Reading a minibinder interface, one substitution at a time

The starting design is a 77-residue minibinder that lays its third strand along its target, a DUF3024 domain-containing protein from Xanthomonadaceae. The binder's first helix, its fourth strand and the loop after the third strand supply further contacts. All structures and rankings here are computed predictions, and none has been checked by experiment.

Target sequence: MLNDIERKRAEKIAARLLKPRHSPHVKSGGTTVCRVVGQAIEIYSARTAYDYSGEVIEIPIVKFRYVRTQQVWQLFWSRASGKWQGYEPMRKAEDLAELVEEVWRDSHCCFWG

Starting binder sequence: MEVEELEEGGFSADVPASYTKEEIYRELLKVFLEKFKPEKGLSDDWKVVLIIQFRYNPENSEGPPYYEVKAEWYKKQ

A model of the two together, with the target as the first chain:
Amino acid sequence: MLNDIERKRAEKIAARLLKPRHSPHVKSGGTTVCRVVGQAIEIYSARTAYDYSGEVIEIPIVKFRYVRTQQVWQLFWSRASGKWQGYEPMRKAEDLAELVEEVWRDSHCCFWG
Amino acid sequence: MEVEELEEGGFSADVPASYTKEEIYRELLKVFLEKFKPEKGLSDDWKVVLIIQFRYNPENSEGPPYYEVKAEWYKKQ
Repeated sequence: MLNDIERKRAEKIAARLLKPRHSPHVKSGGTTVCRVVGQAIEIYSARTAYDYSGEVIEIPIVKFRYVRTQQVWQLFWSRASGKWQGYEPMRKAEDLAELVEEVWRDSHCCFWG
Repeated sequence: MEVEELEEGGFSADVPASYTKEEIYRELLKVFLEKFKPEKGLSDDWKVVLIIQFRYNPENSEGPPYYEVKAEWYKKQ
């Protein structure tokens, strides 16, 4: 598990992803949520479901998992299957900020579509 | 439209990016009403929620842009 100091540091770095993002495929004003789950940080995006109700749902976007024995963060993206898939263009880094920057840039259209 | 059934009560499809979201909804609702609702014995109390995500060369893949779409059915409140 991440301790309180590690959690706060990681949440601060990941907070970049909580800022509003402009995309032709995502309505502005969506809410992004950060959750700490054990050794991982998971980011969800609130989107309006396309149905009769107009309900807001939280869609999993990205997971950063810390591997303490290797002192690296691993990066995963979410697929329609509901599974976390390793992000092949940049699977891991020692510096969480490097992974967060790649997620923000979304160079390979895996996170914010 | 070709779809893949999911274990959690839904199905997914990759849809050309030339479709509008309204067209995607109509096609997936048609698949639900014509295939999955009767196969699963679902009453008219069941609804479909769409999750639509745009994909452009994910993980350095090649090909045209597409929507990765998930339809989930659930019972009305």

The helix sits by target Tyr50 and Tyr52, the loop by target Trp77 and His108, and the fourth strand by target Arg79 and Ala80. Each mutant is made from and compared with the current lead, initially this starting design.

1. What happens on changing binder lysine 21 to phenylalanine, in the first helix? The mutant ranks worse. Lys21 donates a hydrogen bond to the backbone of target His25, which a phenylalanine side chain cannot do. That loss may matter, but the mutant cannot be placed reliably on the target, so its own contacts are unknown.

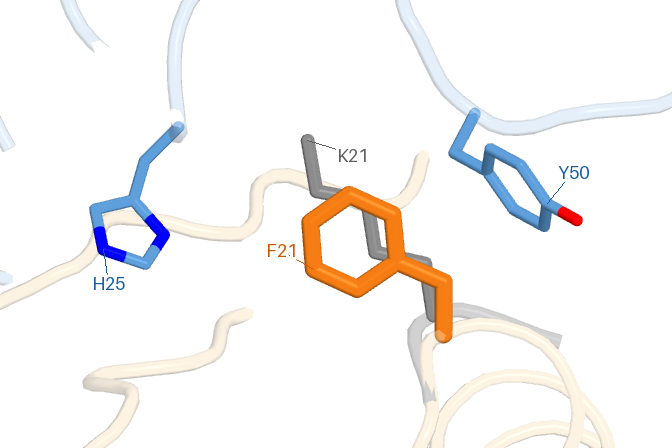
Lysine 21 to phenylalanine, overlaid on the earlier pose, with the old side chain gray, the new one orange and target His25 and Tyr50 blue. These views use one predicted model apiece and draw its polar contacts as dashes; only those that persist from model to model count as bonds in the text.

2. How does the third strand respond to changing isoleucine 52 to asparagine? The design ranks worse, and its binding arrangement is uncertain. Binder Ile52 hydrogen-bonds to target Arg47 through its backbone, which asparagine also has, so that contact does not explain the result. Isoleucine's hydrophobic bulk and preference for strands may be what is missed.

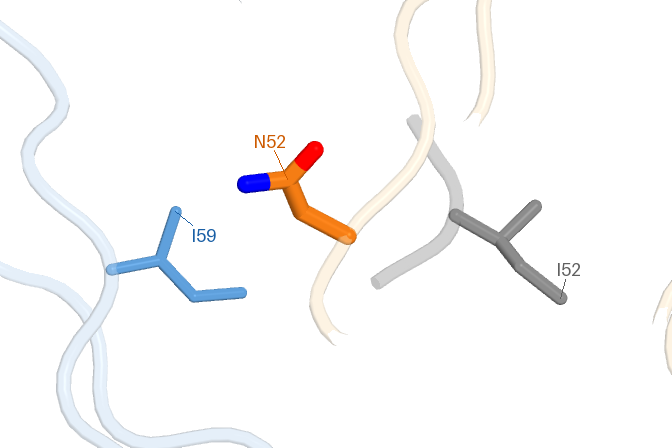
Isoleucine 52 to asparagine, overlaid on the earlier pose beside target Ile59.

3. What about changing valine 48 to tyrosine, earlier in the same strand? This ranks worse. Binder Val48 only grazes target Tyr50 and Asp51, leaving little direct contact to lose, yet the mutant has no dependable placement. Perhaps the much larger ring disturbs the packing around the strand.

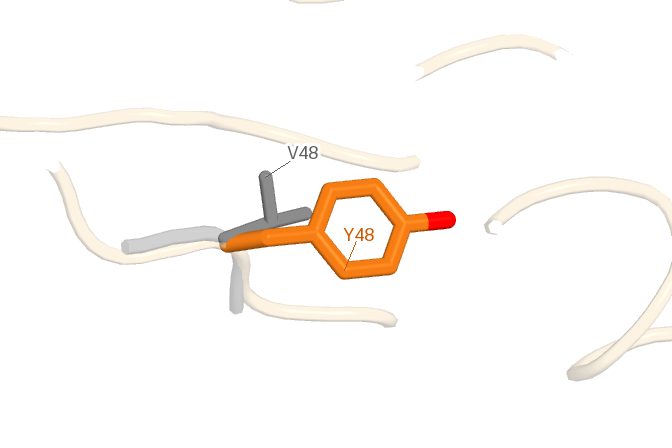
Valine 48 to tyrosine, with no target residue near enough to be drawn.

4. In the binder's loop, what comes of changing asparagine 60 to proline? A worse ranking follows, with no clear picture of the complex. Asn60 hydrogen-bonds to target His108. Proline has neither a polar side chain nor a backbone amide hydrogen, and it restricts the chain, so either the lost bond or an altered loop shape could be responsible.

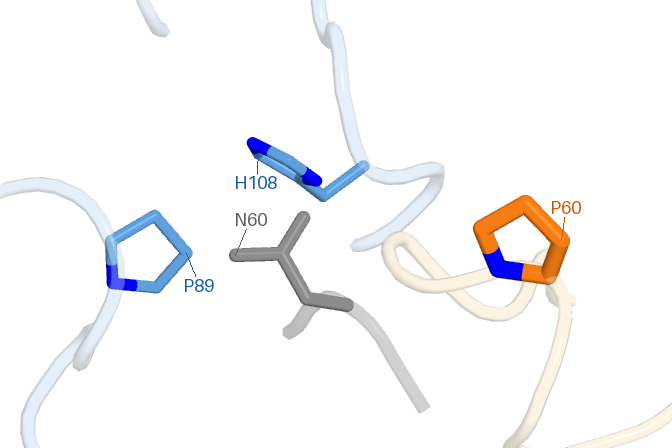
Asparagine 60 to proline, overlaid on the earlier pose near target Pro89 and His108.

5. How does changing arginine 55 to histidine, in the third strand, turn out? It ranks worse. Binder Arg55 lies against target Trp77 and hydrogen-bonds to the backbone of target Ser78 and Cys110. Histidine is shorter and usually neutral, and probably cannot span these partners, though the mutant's model is too uncertain to show it.

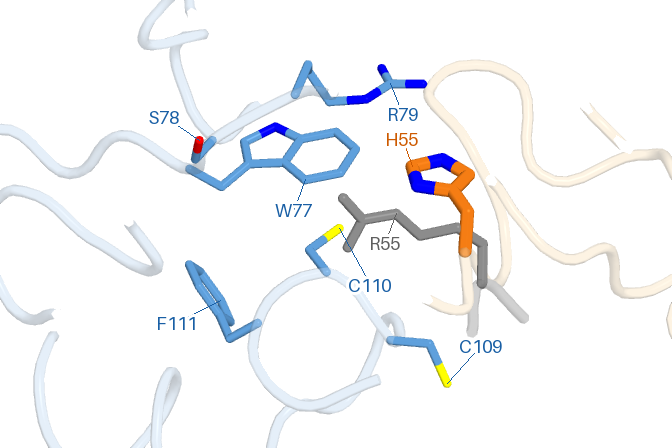
Arginine 55 to histidine, overlaid on the earlier pose among target Trp77, Ser78 and Cys110.

6. On the fourth strand, what is the effect of changing glutamate 68 to tryptophan? The mutant ranks worse and lacks a trustworthy pose. Binder Glu68 forms a salt bridge with target Arg79 and rests against target Ala80. Tryptophan offers more surface but no negative charge, which suggests that pairing with the arginine is worth more here than bulk.

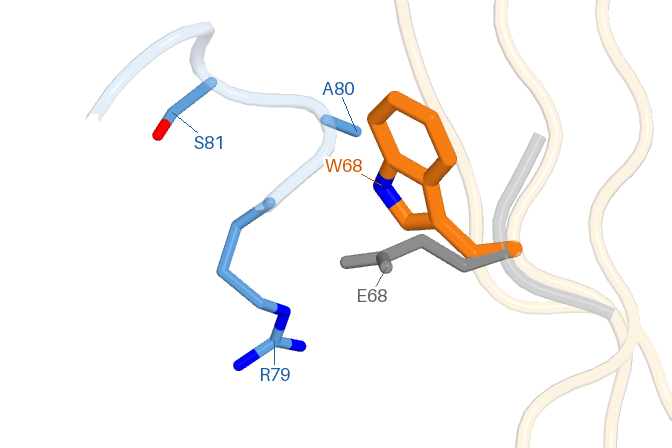
Glutamate 68 to tryptophan, overlaid on the earlier pose by target Arg79, Ala80 and Ser81.

7. Where does changing proline 58 to lysine, in the loop, leave the design? It ranks worse than the current lead. Binder Pro58 sets its compact ring against target Trp77, a common pairing of proline with an aromatic residue. A flexible, charged lysine plausibly gives up both that fit and the loop's stiffness, although its contacts cannot be reliably assigned.

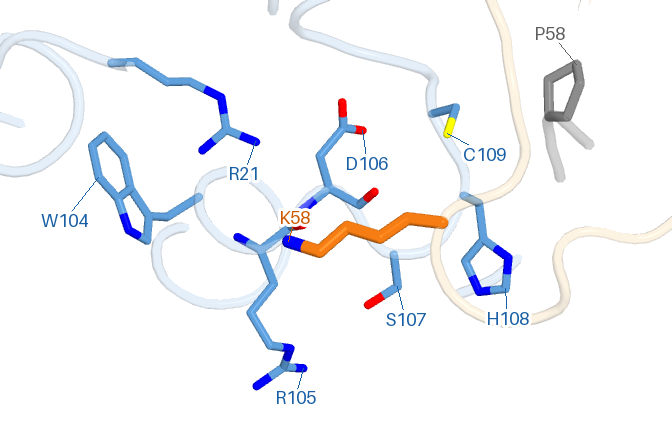
Proline 58 to lysine, with target residues including Trp104, Asp106 and His108.

8. What does changing isoleucine 52 to glutamine do to the third strand? This substitution ranks worse, with the binder's position unresolved. Glutamine, like asparagine, could in principle keep the backbone hydrogen bond to target Arg47. With two amides of different lengths both falling behind, the likely preference is for a nonpolar, branched side chain.

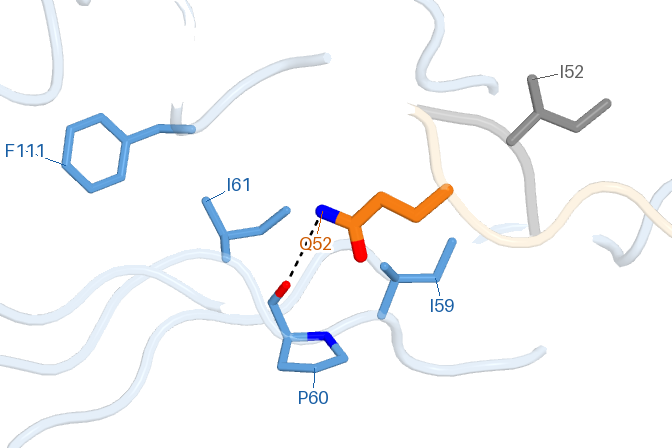
Isoleucine 52 to glutamine, with target Ile59, Pro60, Ile61 and Phe111.

9. And if the strand's arginine 55 is changed to phenylalanine? The result ranks worse, and no convincing complex emerges. A phenyl ring might lie against target Trp77, but it cannot hydrogen-bond to the backbone of target Ser78 and Cys110 as arginine does. Together with the histidine mutant, this suggests that the position needs both reach and hydrogen-bond donors.

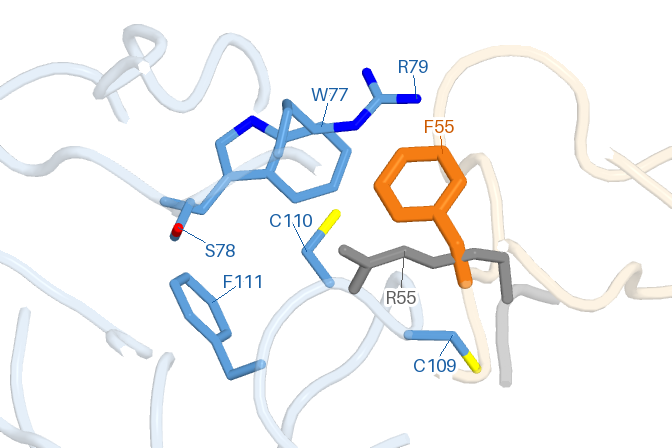
Arginine 55 to phenylalanine, overlaid on the earlier pose among target Trp77, Ser78 and Cys110.

10. Back in the helix, how does changing tyrosine 25 to leucine fare? Leucine ranks worse. Binder Tyr25 nestles against target Tyr50 and Tyr52, making a small aromatic cluster. Leucine is hydrophobic but lacks the broad, flat ring that probably suits these neighbours, and the prediction does not settle where the mutant sits.

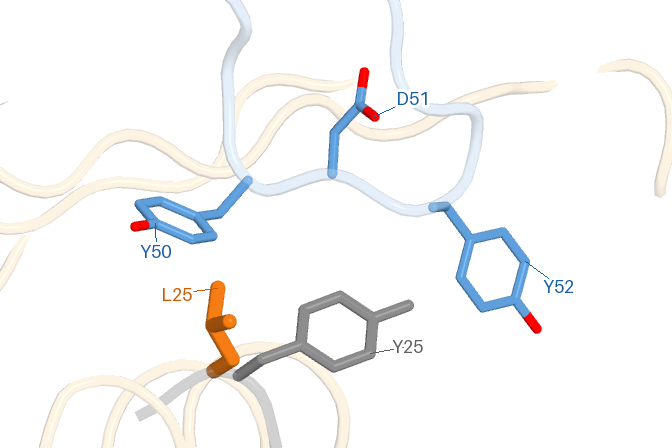
Tyrosine 25 to leucine, with target Tyr50, Asp51 and Tyr52.

11. What follows from changing lysine 70 to glutamate, on the fourth strand? The charge reversal ranks worse and leaves the docking in doubt. Binder Lys70 leans on target Ala80 without a salt bridge, so the contacts offer no clear cause. A shorter reach or repulsion from nearby binder Glu68 might contribute.

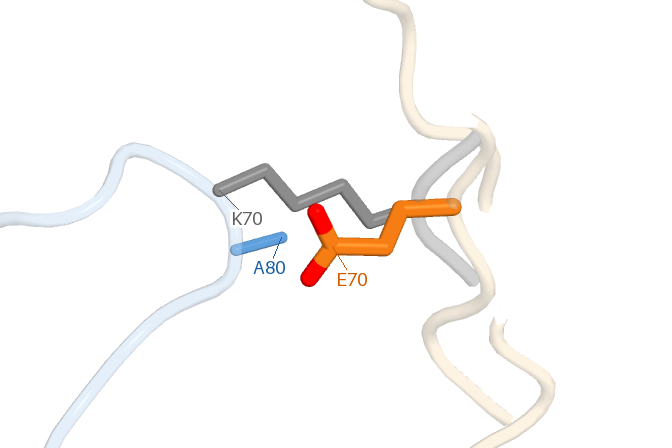
Lysine 70 to glutamate, overlaid on the earlier pose beside target Ala80.

12. How does the loop respond to changing serine 61 to proline? The mutant ranks better and becomes the current lead. Ser61 has no consistent target partner, and Pro61 only brushes target His108. Elsewhere, binder Tyr56 gains a backbone-to-backbone hydrogen bond with target Cys109, binder Tyr66 hydrogen-bonds to target Arg79, and binder Lys21 meets target Tyr50, while binder Tyr74 loses its hydrogen bond to target Asp51. Proline may therefore act indirectly by steadying the loop, and unlike at position 60, it replaces no residue that bonds to the target.

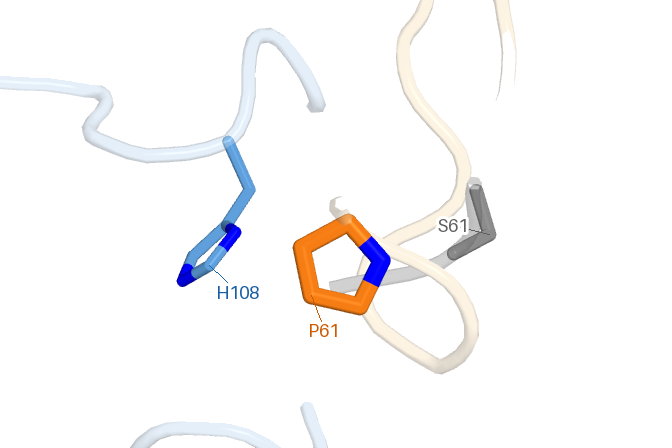
Serine 61 to proline, beside target His108.

13. With Pro61 in place, what comes of changing glutamate 72 to leucine, on the fourth strand? It ranks better, and the substitution is kept. Glu72 makes no lasting target contact, whereas Leu72 lightly touches target Ile57. Binder Ile51 gains packing against target Arg47 and Ala49, although binder Lys70 loses a hydrogen bond to the backbone of target Ala80. A nonpolar neighbour may help the hydrophobic patch around binder Ile51 fit together.

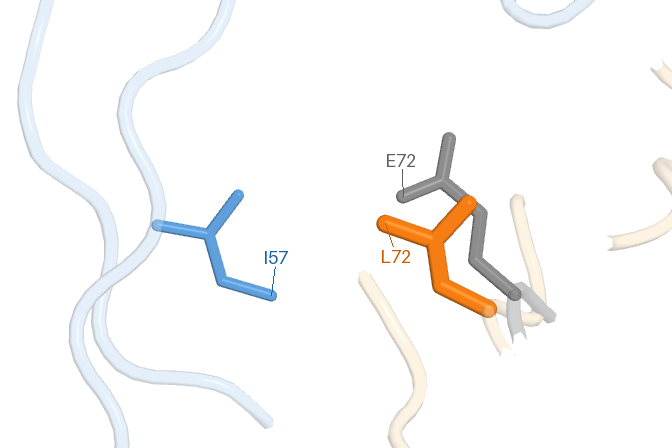
Glutamate 72 to leucine, beside target Ile57.

14. Further along that strand, what about changing tyrosine 74 to methionine? Methionine ranks better and joins Pro61 and Leu72 in the current lead. By this stage binder Tyr74 only skims target Asp51, while Met74 rests against target Glu55. The flexible side chain probably follows this surface more closely than a rigid ring that no longer makes its hydrogen bond.

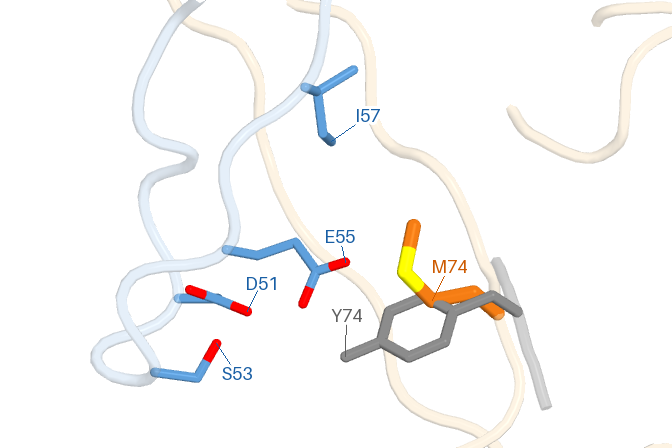
Tyrosine 74 to methionine, with target Asp51, Ser53, Glu55 and Ile57.

15. What is the effect of changing binder leucine 50 to tyrosine, in the third strand? The mutant ranks far worse. The backbone pairing with target Tyr50 survives, and the new ring contacts that residue and target Asp51. Binder Val49, however, shifts from target Asp51 to Glu55 and Ile57, binder Ile51 leaves target Ala49, and binder Tyr56 loses its backbone hydrogen bond with target His108. Binder Ser12 newly reaches target Ala80. The larger ring seems to gain local contact at the expense of the wider fit.

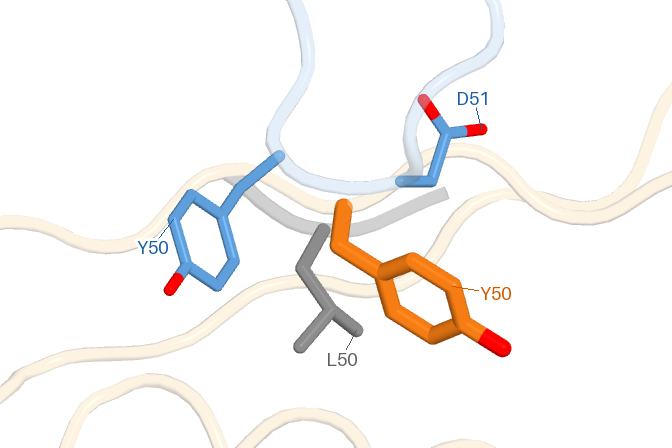
Binder leucine 50 to tyrosine, with target Tyr50 and Asp51.

16. In the helix, how does changing lysine 21 to isoleucine turn out? It ranks far worse, although both side chains contact target Tyr50. Binder Ile51 loses target Arg47, and binder Tyr56 gives up its packing and backbone bond with target His108, bonding to Cys109 instead. New contacts from binder Ser12 to target Ala80 and binder Gln53 to target Ile59 do not compensate. Since phenylalanine also ranks worse here, a flexible, charged side chain seems preferred, though the size of the drop is not clearly explained.

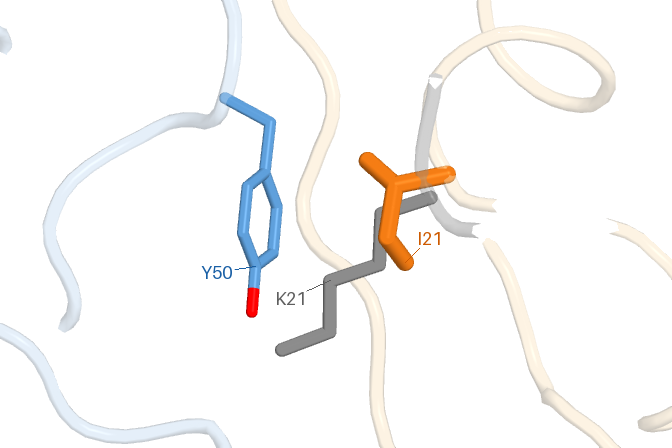
Lysine 21 to isoleucine, beside target Tyr50.

17. What happens on changing the neighbouring glutamate 22 to isoleucine? This ranks worse, so the current lead stands. Binder Glu22 hydrogen-bonds to target Tyr50, whereas Ile22 makes only glancing contact with target Tyr50 and Tyr52. Binder Tyr56 again trades target His108 for a backbone bond with Cys109, while binder Ser12 and Leu50 gain contact with target Ala80 and Tyr50, respectively. The lost glutamate hydrogen bond is a plausible cause, perhaps along with the change at the loop.

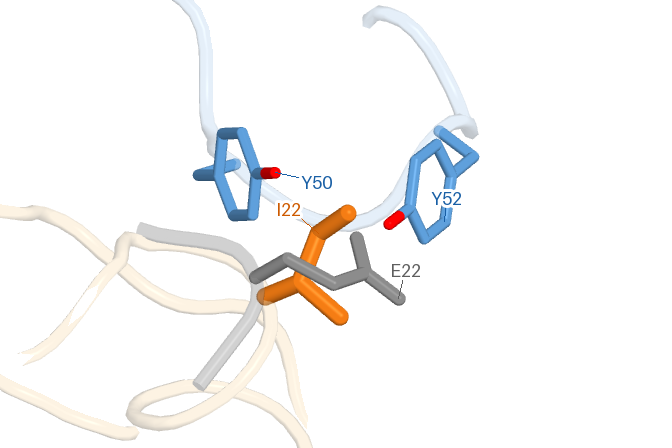
Glutamate 22 to isoleucine, with target Tyr50 and Tyr52.

The best design overall carries serine 61 to proline, glutamate 72 to leucine and tyrosine 74 to methionine. It ranks far better than the start, and its interface is predicted with confidence.

Final binder sequence: MEVEELEEGGFSADVPASYTKEEIYRELLKVFLEKFKPEKGLSDDWKVVLIIQFRYNPENPEGPPYYEVKALWMKKQ

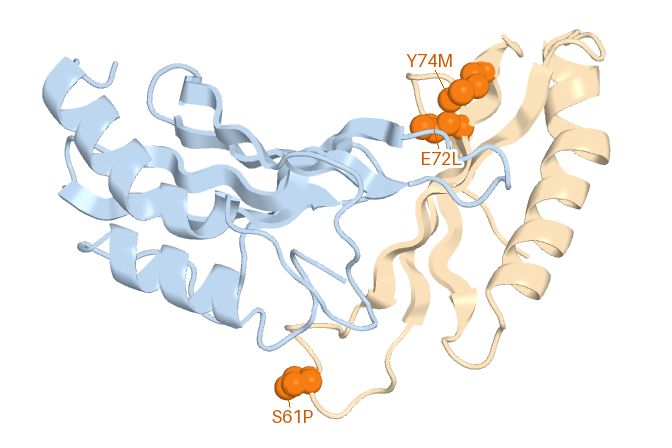
The whole final complex, with the target pale blue, the binder pale orange and the side chains that differ from the start as orange spheres.

Against this target, the predictions favor a binder strand that makes backbone hydrogen bonds from Leu50 and Ile52 to target Tyr50 and Arg47, with aliphatic side chains at both positions. Between them, binder Ile51 covers target Arg47, Ala49, Ile57 and Ile59. Further along, binder Phe54 meets target His25, Cys109 and Gly113, and binder Tyr56 pairs with the backbone of target His108. Around target Trp77, the preferred binder residues are a long, hydrogen-bonding arginine at 55 and a compact proline at 58, with asparagine at 60 and proline at 61 in the adjoining loop.

On the flanks, the predictions favor an aromatic ring at binder position 25, with lysine at 21 and glutamate at 22, around target Tyr50. On the fourth strand they favor an acid at 68 facing target Arg79, lysine at 70, and nonpolar leucine and methionine at 72 and 74. They disfavor bulky rings at binder positions 48, 50 and 68, amides at 52, rings in place of Arg55, hydrophobic replacements at 21 and 22, proline at 60 and a negative charge at 70. The substitutions that improve the predicted interface all fall where the previous side chain has little or no target contact, leaving the main contact residues in place.